# Side-chain swaps in a nanobody against an XkdX family protein

The target was an XkdX family protein from Peptostreptococcaceae, possibly a single domain of it. The site combined helical surface with loops and offered hydrophobic, polar and charged side chains.

Target: MKGGENMIKAIKGVRSMIWYNLAKRVILAENYSSKEDMQATIDKYYSTGKITQTQKEELERLLNQAN

Starting nanobody: QVQLQESGGGLVMTGGSLRLSCAVSGRTLSKFIIAWFRQAPGKEREFVSGMIWRNGNSYSADSVKDRFTISRDKTKNTVYLQMNSLKPEDTAVYYCAADPFLTSDIPLDPDAYLYWGQGTQVTVSS

Computed backbone of the complex, before any changes:
């Protein structure tokens, strides 16, 4: 029976999308105080399990493109 | 970098008042959210009250919203937490935290906050 495990993965997916979308909006609007702070926050979101590795890589791509 | 220093904690009787201060140094705060969290022994840190620095918009947890008020002094780069009608269950270490991003919502999860002070003890005795 994998129902509990599948539910846990679905819940994590929804939570990671929320954190990912928040960070993405900040990056695209350049609403961070510095790129260094934004990178540190991306790292913290990843290390605390708020975003996935794929989401981290996408946020970093967007951050590198920002002014 | 950003440094946060809390002050104003101490021992107070039930029904009393305290004002906590969080002095922020190192950078301008125009894109910051500043929040107070607290941690009682054996419990996780919990959100108390927070403020979007640029516009002063604030939000406080339901358990304290009628008793605690967050405010700021722009000339001192300082955020305050006025705590009135204190109860023994308010006993905790109070932390100031900073999220260096401008968002429309104040994060309630401590993992959203990048910078933290060392904390100040508040003890409410009966």
């Amino acid at each position: 029976m994998k129902g509990g495990e599948n539910m846990i993965k679905a819940i994590k997916g929804v939570r990671s999308m929320i954190w990912y979308n928040l960070a993405k909006r900040v990056i695209l609007a350049e609403n961070y105080s510095s790129k260094e702070d934004m990178q540190a926050t991306i790292d913290k979101y990843y290390s605390t399990g708020k975003i996935t590795q794929t989401q981290k890589e996408e946020l970093e791509r967007l951050l590198n493109q920002a002014n | 970098q950003v440094q946060l220093q809390e002050s104003g904690g101490g021992l107070v009787m039930t029904g009393g008042s305290l004002r906590l201060s969080c002095a922020v140094s190192g950078r301008t705060l125009s894109k910051f959210i500043i929040a107070w969290f607290r941690q009682a022994p054996g419990k996780e840190r919990e959100f108390v009250s927070g403020m979007i620095w640029r516009n002063g918009n604030s939000y406080s947890a339901d358990s304290v919203k009628d008793r605690f008020t967050i405010s700021r002094d722009k000339t001192k780069n300082t955020v305050y937490l006025q705590m009135n009608s204190l109860k023994p269950e308010d006993t905790a270490v109070y932390y100031c935290a900073a999220d260096p991003f401008l968002t429309s919502d104040i994060p309630l999860d401590p993992d959203a906050y990048l910078y933290w002070g060392q904390g100040t003890q508040v003890t409410v005795s009966s």

Numbering is sequential along each chain, not an antibody scheme. Structures and binding changes alike were computed, not measured. Each step was compared with the incumbent, the best design so far. This was initially the starting nanobody, which could not be placed reliably on the target.

## Step 1: Y113H

Y113H, in the nanobody's CDR3, was predicted to impair binding. Histidine offered a smaller, more polar ring, but neither version docked convincingly, so contacts could not explain the result. Tyrosine stayed.

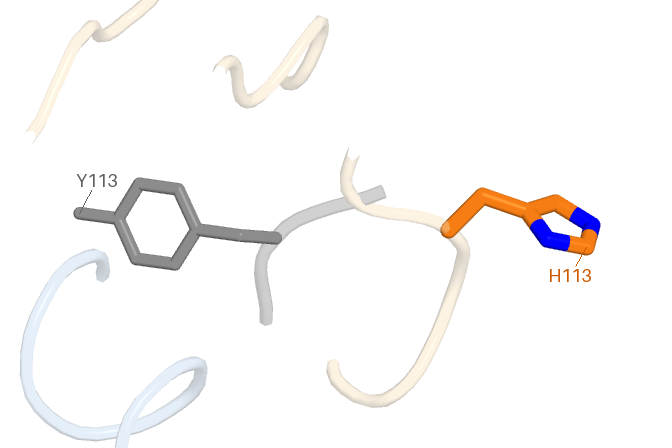
Y113H in overlaid models, with no target residue near enough to draw; close-ups show old side chains gray, new ones orange and target residues blue. Here and below, any dashes link polar atoms that lie close in one sampled model; the text counts only contacts that most of the models share.

## Step 2: F101L

Expected affinity was essentially unchanged by F101L. Trading this CDR3 aromatic ring for a branched hydrophobic side chain left the placement uncertain, and the swap was not kept.

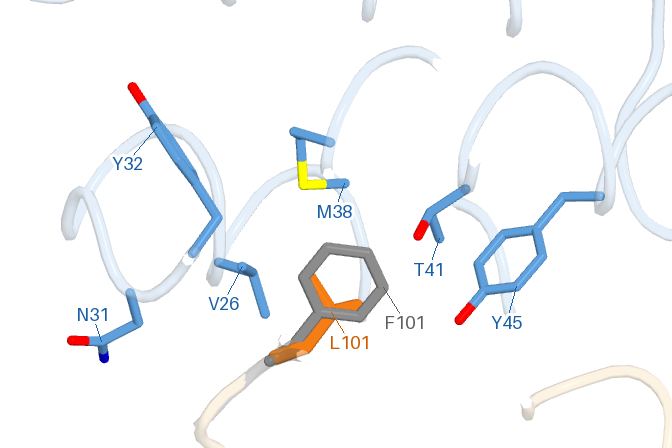
F101L in overlaid models, with target V26, Y32, M38 and T41.

## Step 3: R27F, F101W and Y115L

Together, R27F, F101W and Y115L were expected to reduce affinity. They removed a CDR1 charge, enlarged one CDR3 ring and removed another. With no dependable complex to point to a cause, all were dropped.

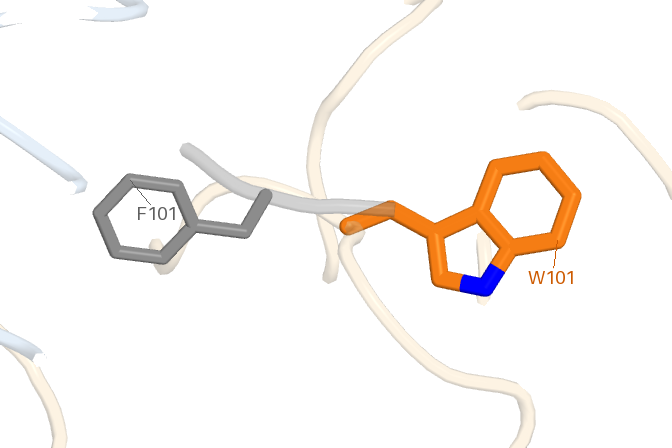
F101W in overlaid models, with no target residue near enough to draw.

## Step 4: P100A

P100A was predicted to improve binding greatly. The nanobody now had a well-defined placement, with A100 in CDR3 resting against target D37 and forming a main-chain hydrogen bond with the backbone of target S33. Removing proline's constraint may have helped this particular loop settle. The variant became the incumbent.

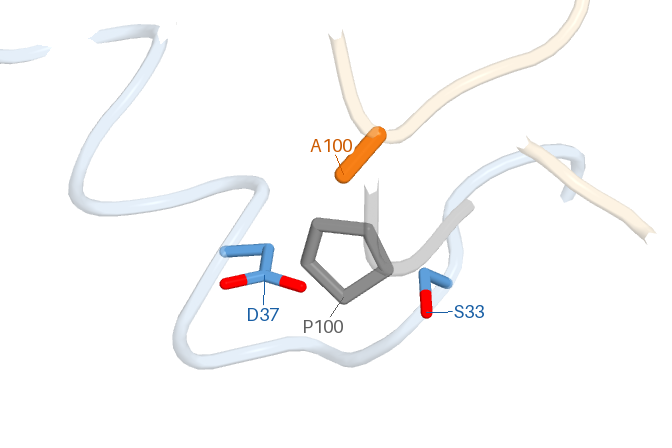
P100A with target S33 and D37.

## Step 5: K31W, D111Q and Y113H

Combining K31W, D111Q and Y113H was expected to reduce affinity sharply. In the incumbent, K31 in CDR1 hydrogen-bonded to the target's E30 backbone and lay along its N31, Y32 and S33. In CDR3, D111 formed a salt bridge with target K50, and the Y113 backbone bonded to target K44.

Neutral glutamine could not preserve the charge pair, and tryptophan lacked lysine's flexibility, but neither effect was isolated. The variant lost its reliable placement and was discarded.

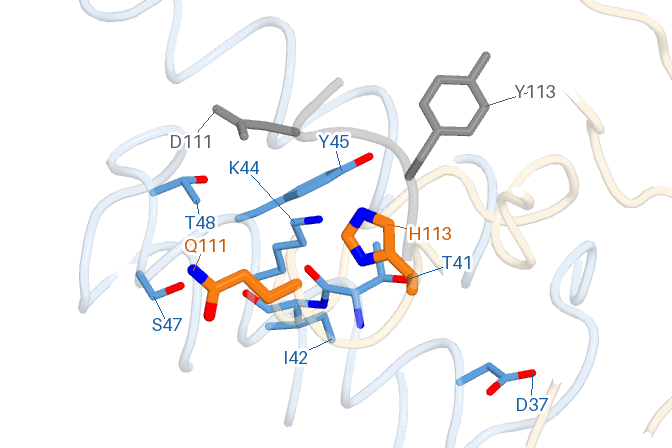
D111Q and Y113H on the incumbent's pose, with target K44, Y45 and T48.

## Step 6: R27L, F32L and L114P

A large predicted impairment of binding followed R27L, F32L and L114P. In CDR1, R27 had paired with target D37 and hydrogen-bonded to the target's S33 and S34, while F32 touched that same S33. In CDR3, L114 had covered target D37 and A40.

Leucine could not replace arginine's polar bonds, and proline may have strained the backbone. Docking became uncertain, and the set was rejected with no single cause identifiable.

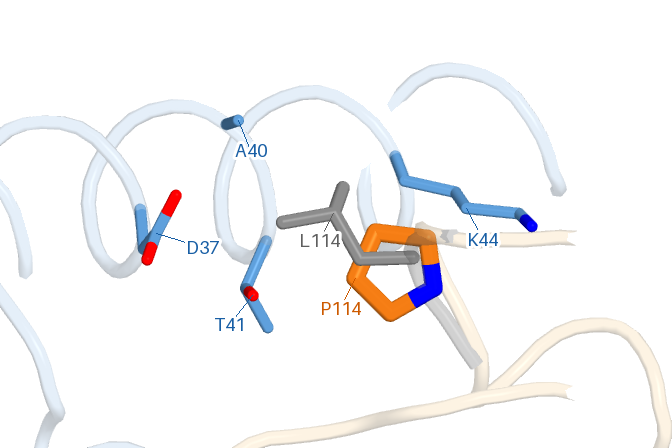
L114P on the incumbent's pose, with target D37, A40, T41 and K44.

## Step 7: T103V

T103V was expected to reduce affinity. This CDR3 swap replaced a hydroxyl with a methyl, a seemingly good match for target L22. Both side chains touched that leucine, however, so contacts left the loss unexplained. The incumbent kept threonine.

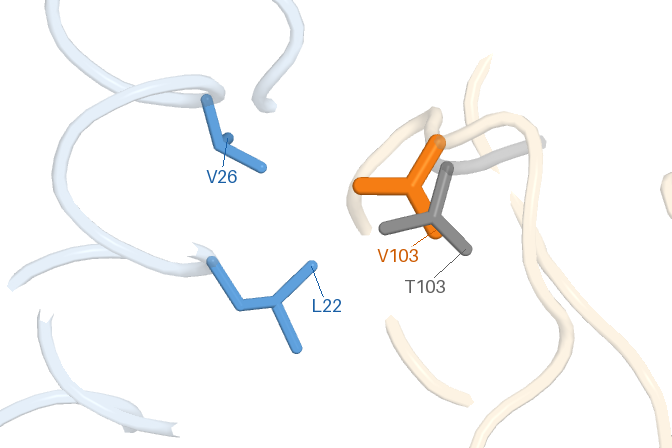
T103V with target L22 and V26.

## Step 8: N57S

N57S made no appreciable difference to predicted binding. Neither polar side chain engaged the target consistently, suggesting that this CDR2 position lay outside the interface. Asparagine remained.

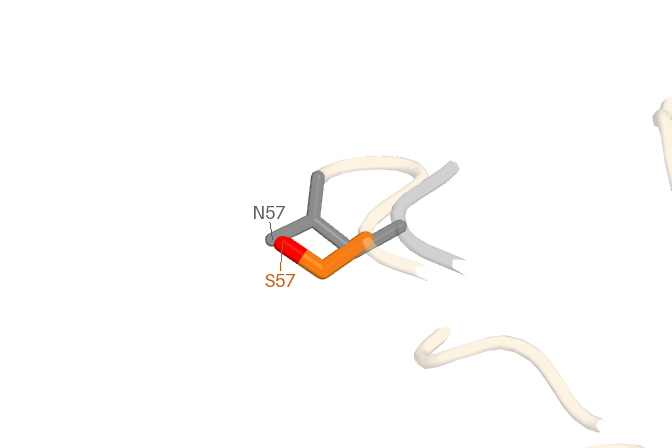
N57S, with no target residue near enough to draw.

## Step 9: L108E, Y113G and Y115H

The CDR3 swaps L108E, Y113G and Y115H were predicted to impair binding severely. L108 had no regular target partner, but Y115 had leaned on target D37 and hydrogen-bonded to it. Glycine could in principle retain Y113's backbone bond to target K44, though its flexibility might loosen the loop. No credible pose remained to test these ideas, and the incumbent stood.

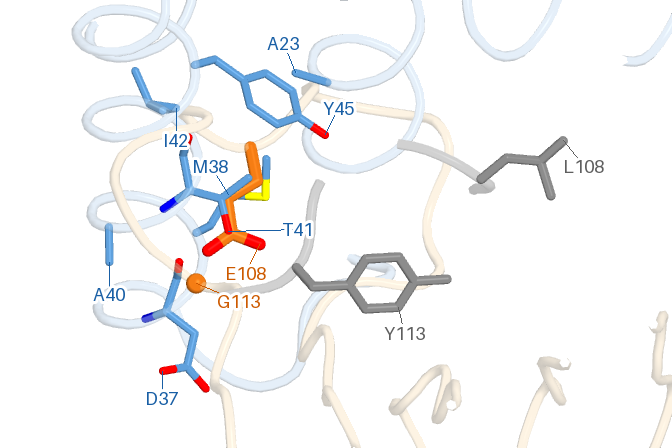
Y113G and L108E on the incumbent's pose, with target D37, T41 and Y45.

## Step 10: L108Q, D109W and L114N

Expected affinity fell steeply with L108Q, D109W and L114N. The nanobody's D109 had rested against target W19 and formed a salt bridge with target K50. Tryptophan removed that charge, while the other swaps made hydrophobic positions polar, including the one over target A40. Any of these could have unsettled the pose, which was no longer dependable. None was kept.

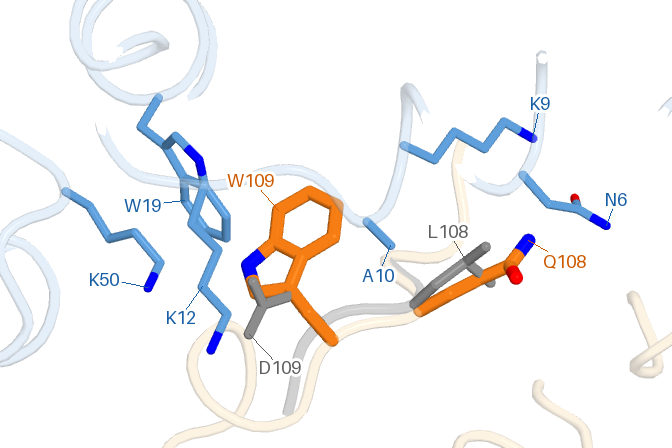
D109W and L108Q on the incumbent's pose, with target W19 and K50.

## Step 11: D99L, A100P and T103V

D99L, A100P and T103V, all in CDR3, were expected to enhance affinity substantially. D99 had made no lasting target contact, and L99 only grazed target Y45. The restored P100 kept alanine's contacts with target S33 and D37, and V103 still touched target L22. Elsewhere, the nanobody's A112 gained a backbone hydrogen bond to target Y45, while its D111 left target T48.

This new incumbent differed from the start only by D99L and T103V, so alanine at 100 was not essential. Because T103V alone had been unfavorable in step 7, removing the charge at 99 was a plausible source of the gain, though D99L was never tested alone.

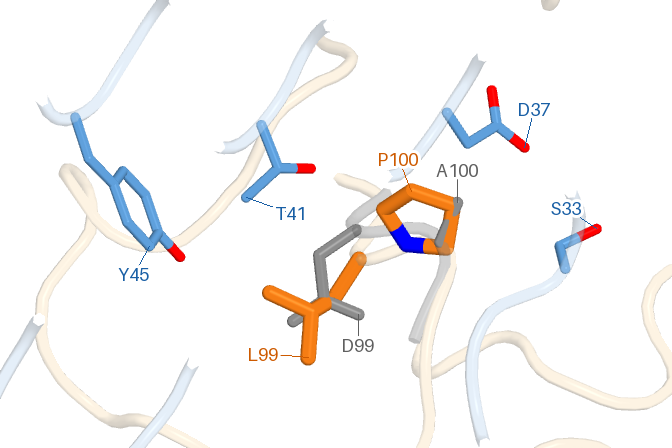
A100P and D99L with target S33, D37, T41 and Y45.

## Step 12: K31S

K31S was predicted to impair binding markedly. Serine touched target S33 but lost lysine's hydrogen bond to the target's E30 backbone and its contacts with target N31 and Y32. The nanobody's R27 also lost its bond to target S34, although its P100 gained a backbone bond to target S33. Serine was probably too short to span this loop, and lysine stayed.

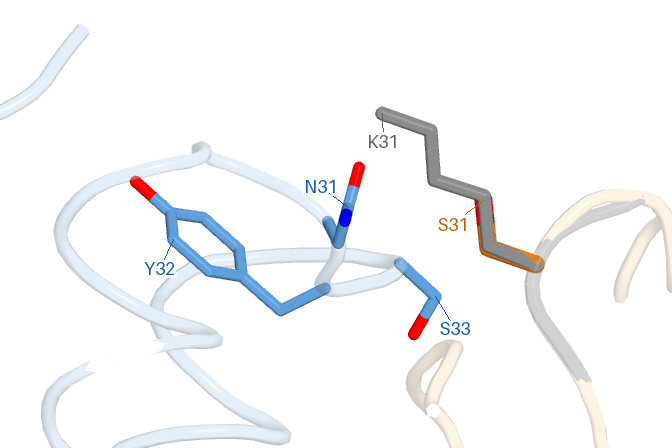
K31S in overlaid models, with target N31, Y32 and S33.

## Step 13: K31R, I52L and L108R

With K31R, I52L and L108R, affinity was expected to drop considerably, and the set was rejected. Neither I52 in CDR2 nor L108 had held a consistent target contact. Arginine preserved the charge at 31 with a bulkier tip, yet the complex could no longer be modelled reliably. The accompanying swaps prevented a verdict on arginine itself.

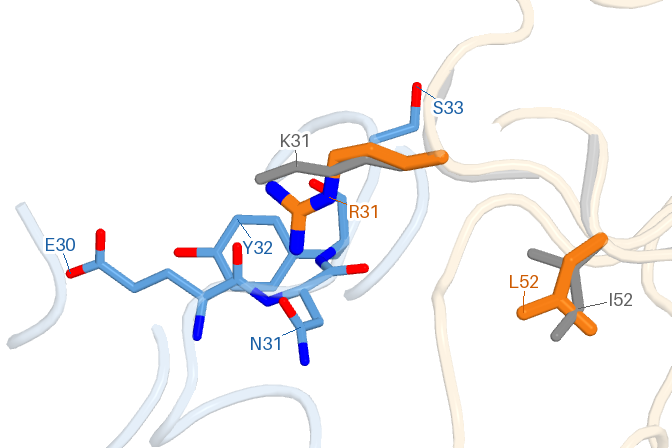
K31R and I52L on the incumbent's pose, with target E30, N31, Y32 and S33.

## Step 14: K31V

K31V was expected to reduce affinity strongly. Valine kept none of lysine's contacts, and the nanobody moved. Its R27 lost a bond to target S33, its F101 left target L22, and its L102 left target N31. New contacts from F32 to target Y32 and from P100 to target S33 apparently did not compensate.

As with serine, the result suggested a need for lysine's reach and hydrogen-bonding tip. The incumbent was retained.

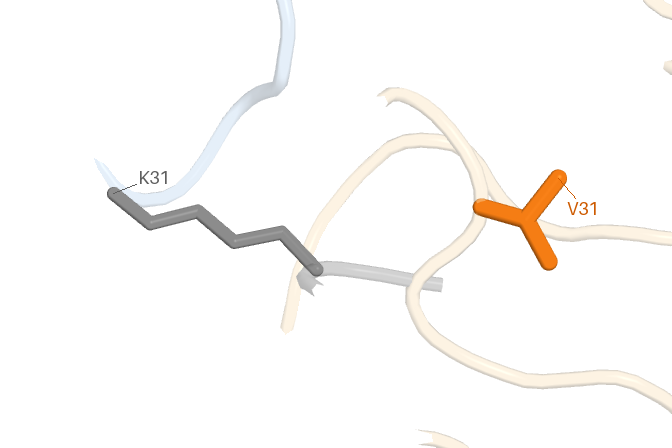
K31V in overlaid models, with no target residue near enough to draw.

## Step 15: L114V

L114V was predicted to improve binding. Leucine had lain against target A40 and K44, whereas valine sat against target A40 and T41. The nanobody's R27 gave up its bonds to target S33 and S34, gaining a salt bridge with target E36 and packing against target D37, while its F101 lost target L22.

The smaller hydrophobic side chain may have seated CDR3 better on the helix, although the new charge pair could also have contributed. The variant became the incumbent.

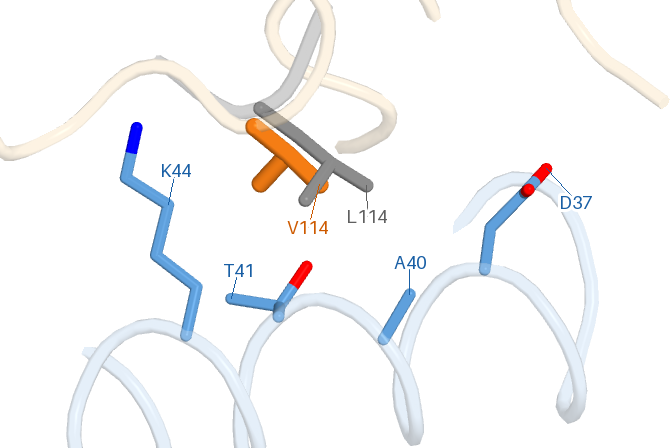
L114V with target D37, A40, T41 and K44.

## Step 16: V114S

V114S was expected to reduce affinity. Serine hydrogen-bonded to target T41 but gave up valine's packing there and at target A40, which the nanobody's Y115 now touched. The polar bond apparently did not repay the lost nonpolar contact, so valine stayed.

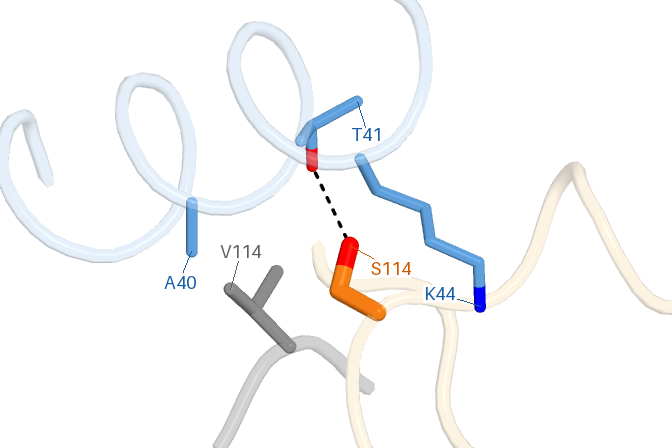
V114S with target A40, T41 and K44.

## The resulting design

The best design came from step 15 and carried D99L, T103V and L114V. It had a confidently modelled interface and was predicted to bind far better than the start.

Final nanobody: QVQLQESGGGLVMTGGSLRLSCAVSGRTLSKFIIAWFRQAPGKEREFVSGMIWRNGNSYSADSVKDRFTISRDKTKNTVYLQMNSLKPEDTAVYYCAALPFLVSDIPLDPDAYVYWGQGTQVTVSS

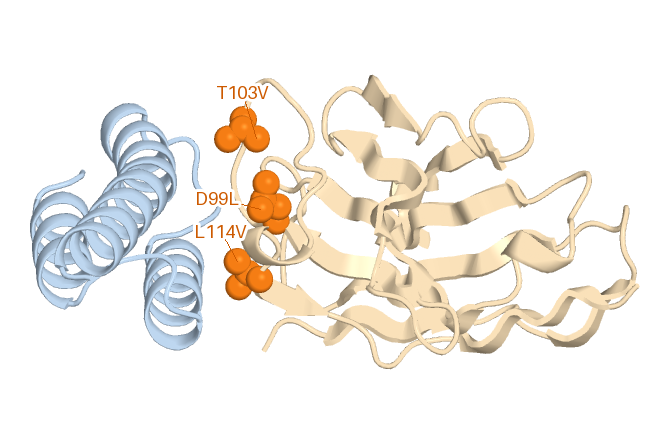
The final complex, with the target pale blue, the nanobody pale orange and side chains that differ from the start as orange spheres.

## What the predictions favored

CDR1 and CDR3 carried the interface. The clearest preferences were lysine at 31, reaching along the target's E30–S33 loop, and a compact hydrophobic residue at 114, against target A40 and T41. Leucine at 99 and valine at 103 were supported only in combination.

The modelled charge pairs favored a basic residue at 27, facing target E36 and D37, and an acidic one at 111, facing target K50. Aromatic side chains suited 101, against target V26, Y32 and T41, and 115, where tyrosine bonded to target D37. The nanobody's D109 and A112 lay against target W19. These preferences rested mainly on contacts rather than isolated swaps.

Backbone hydrogen bonds tied nanobody positions 100, 102, 112 and 113 to target S33, N31, Y45 and K44, respectively, suggesting that CDR3 shape mattered alongside its chemistry. The predictions argued against short side chains at 31, serine at 114, and combined swaps that stripped out the interface's charge pairs.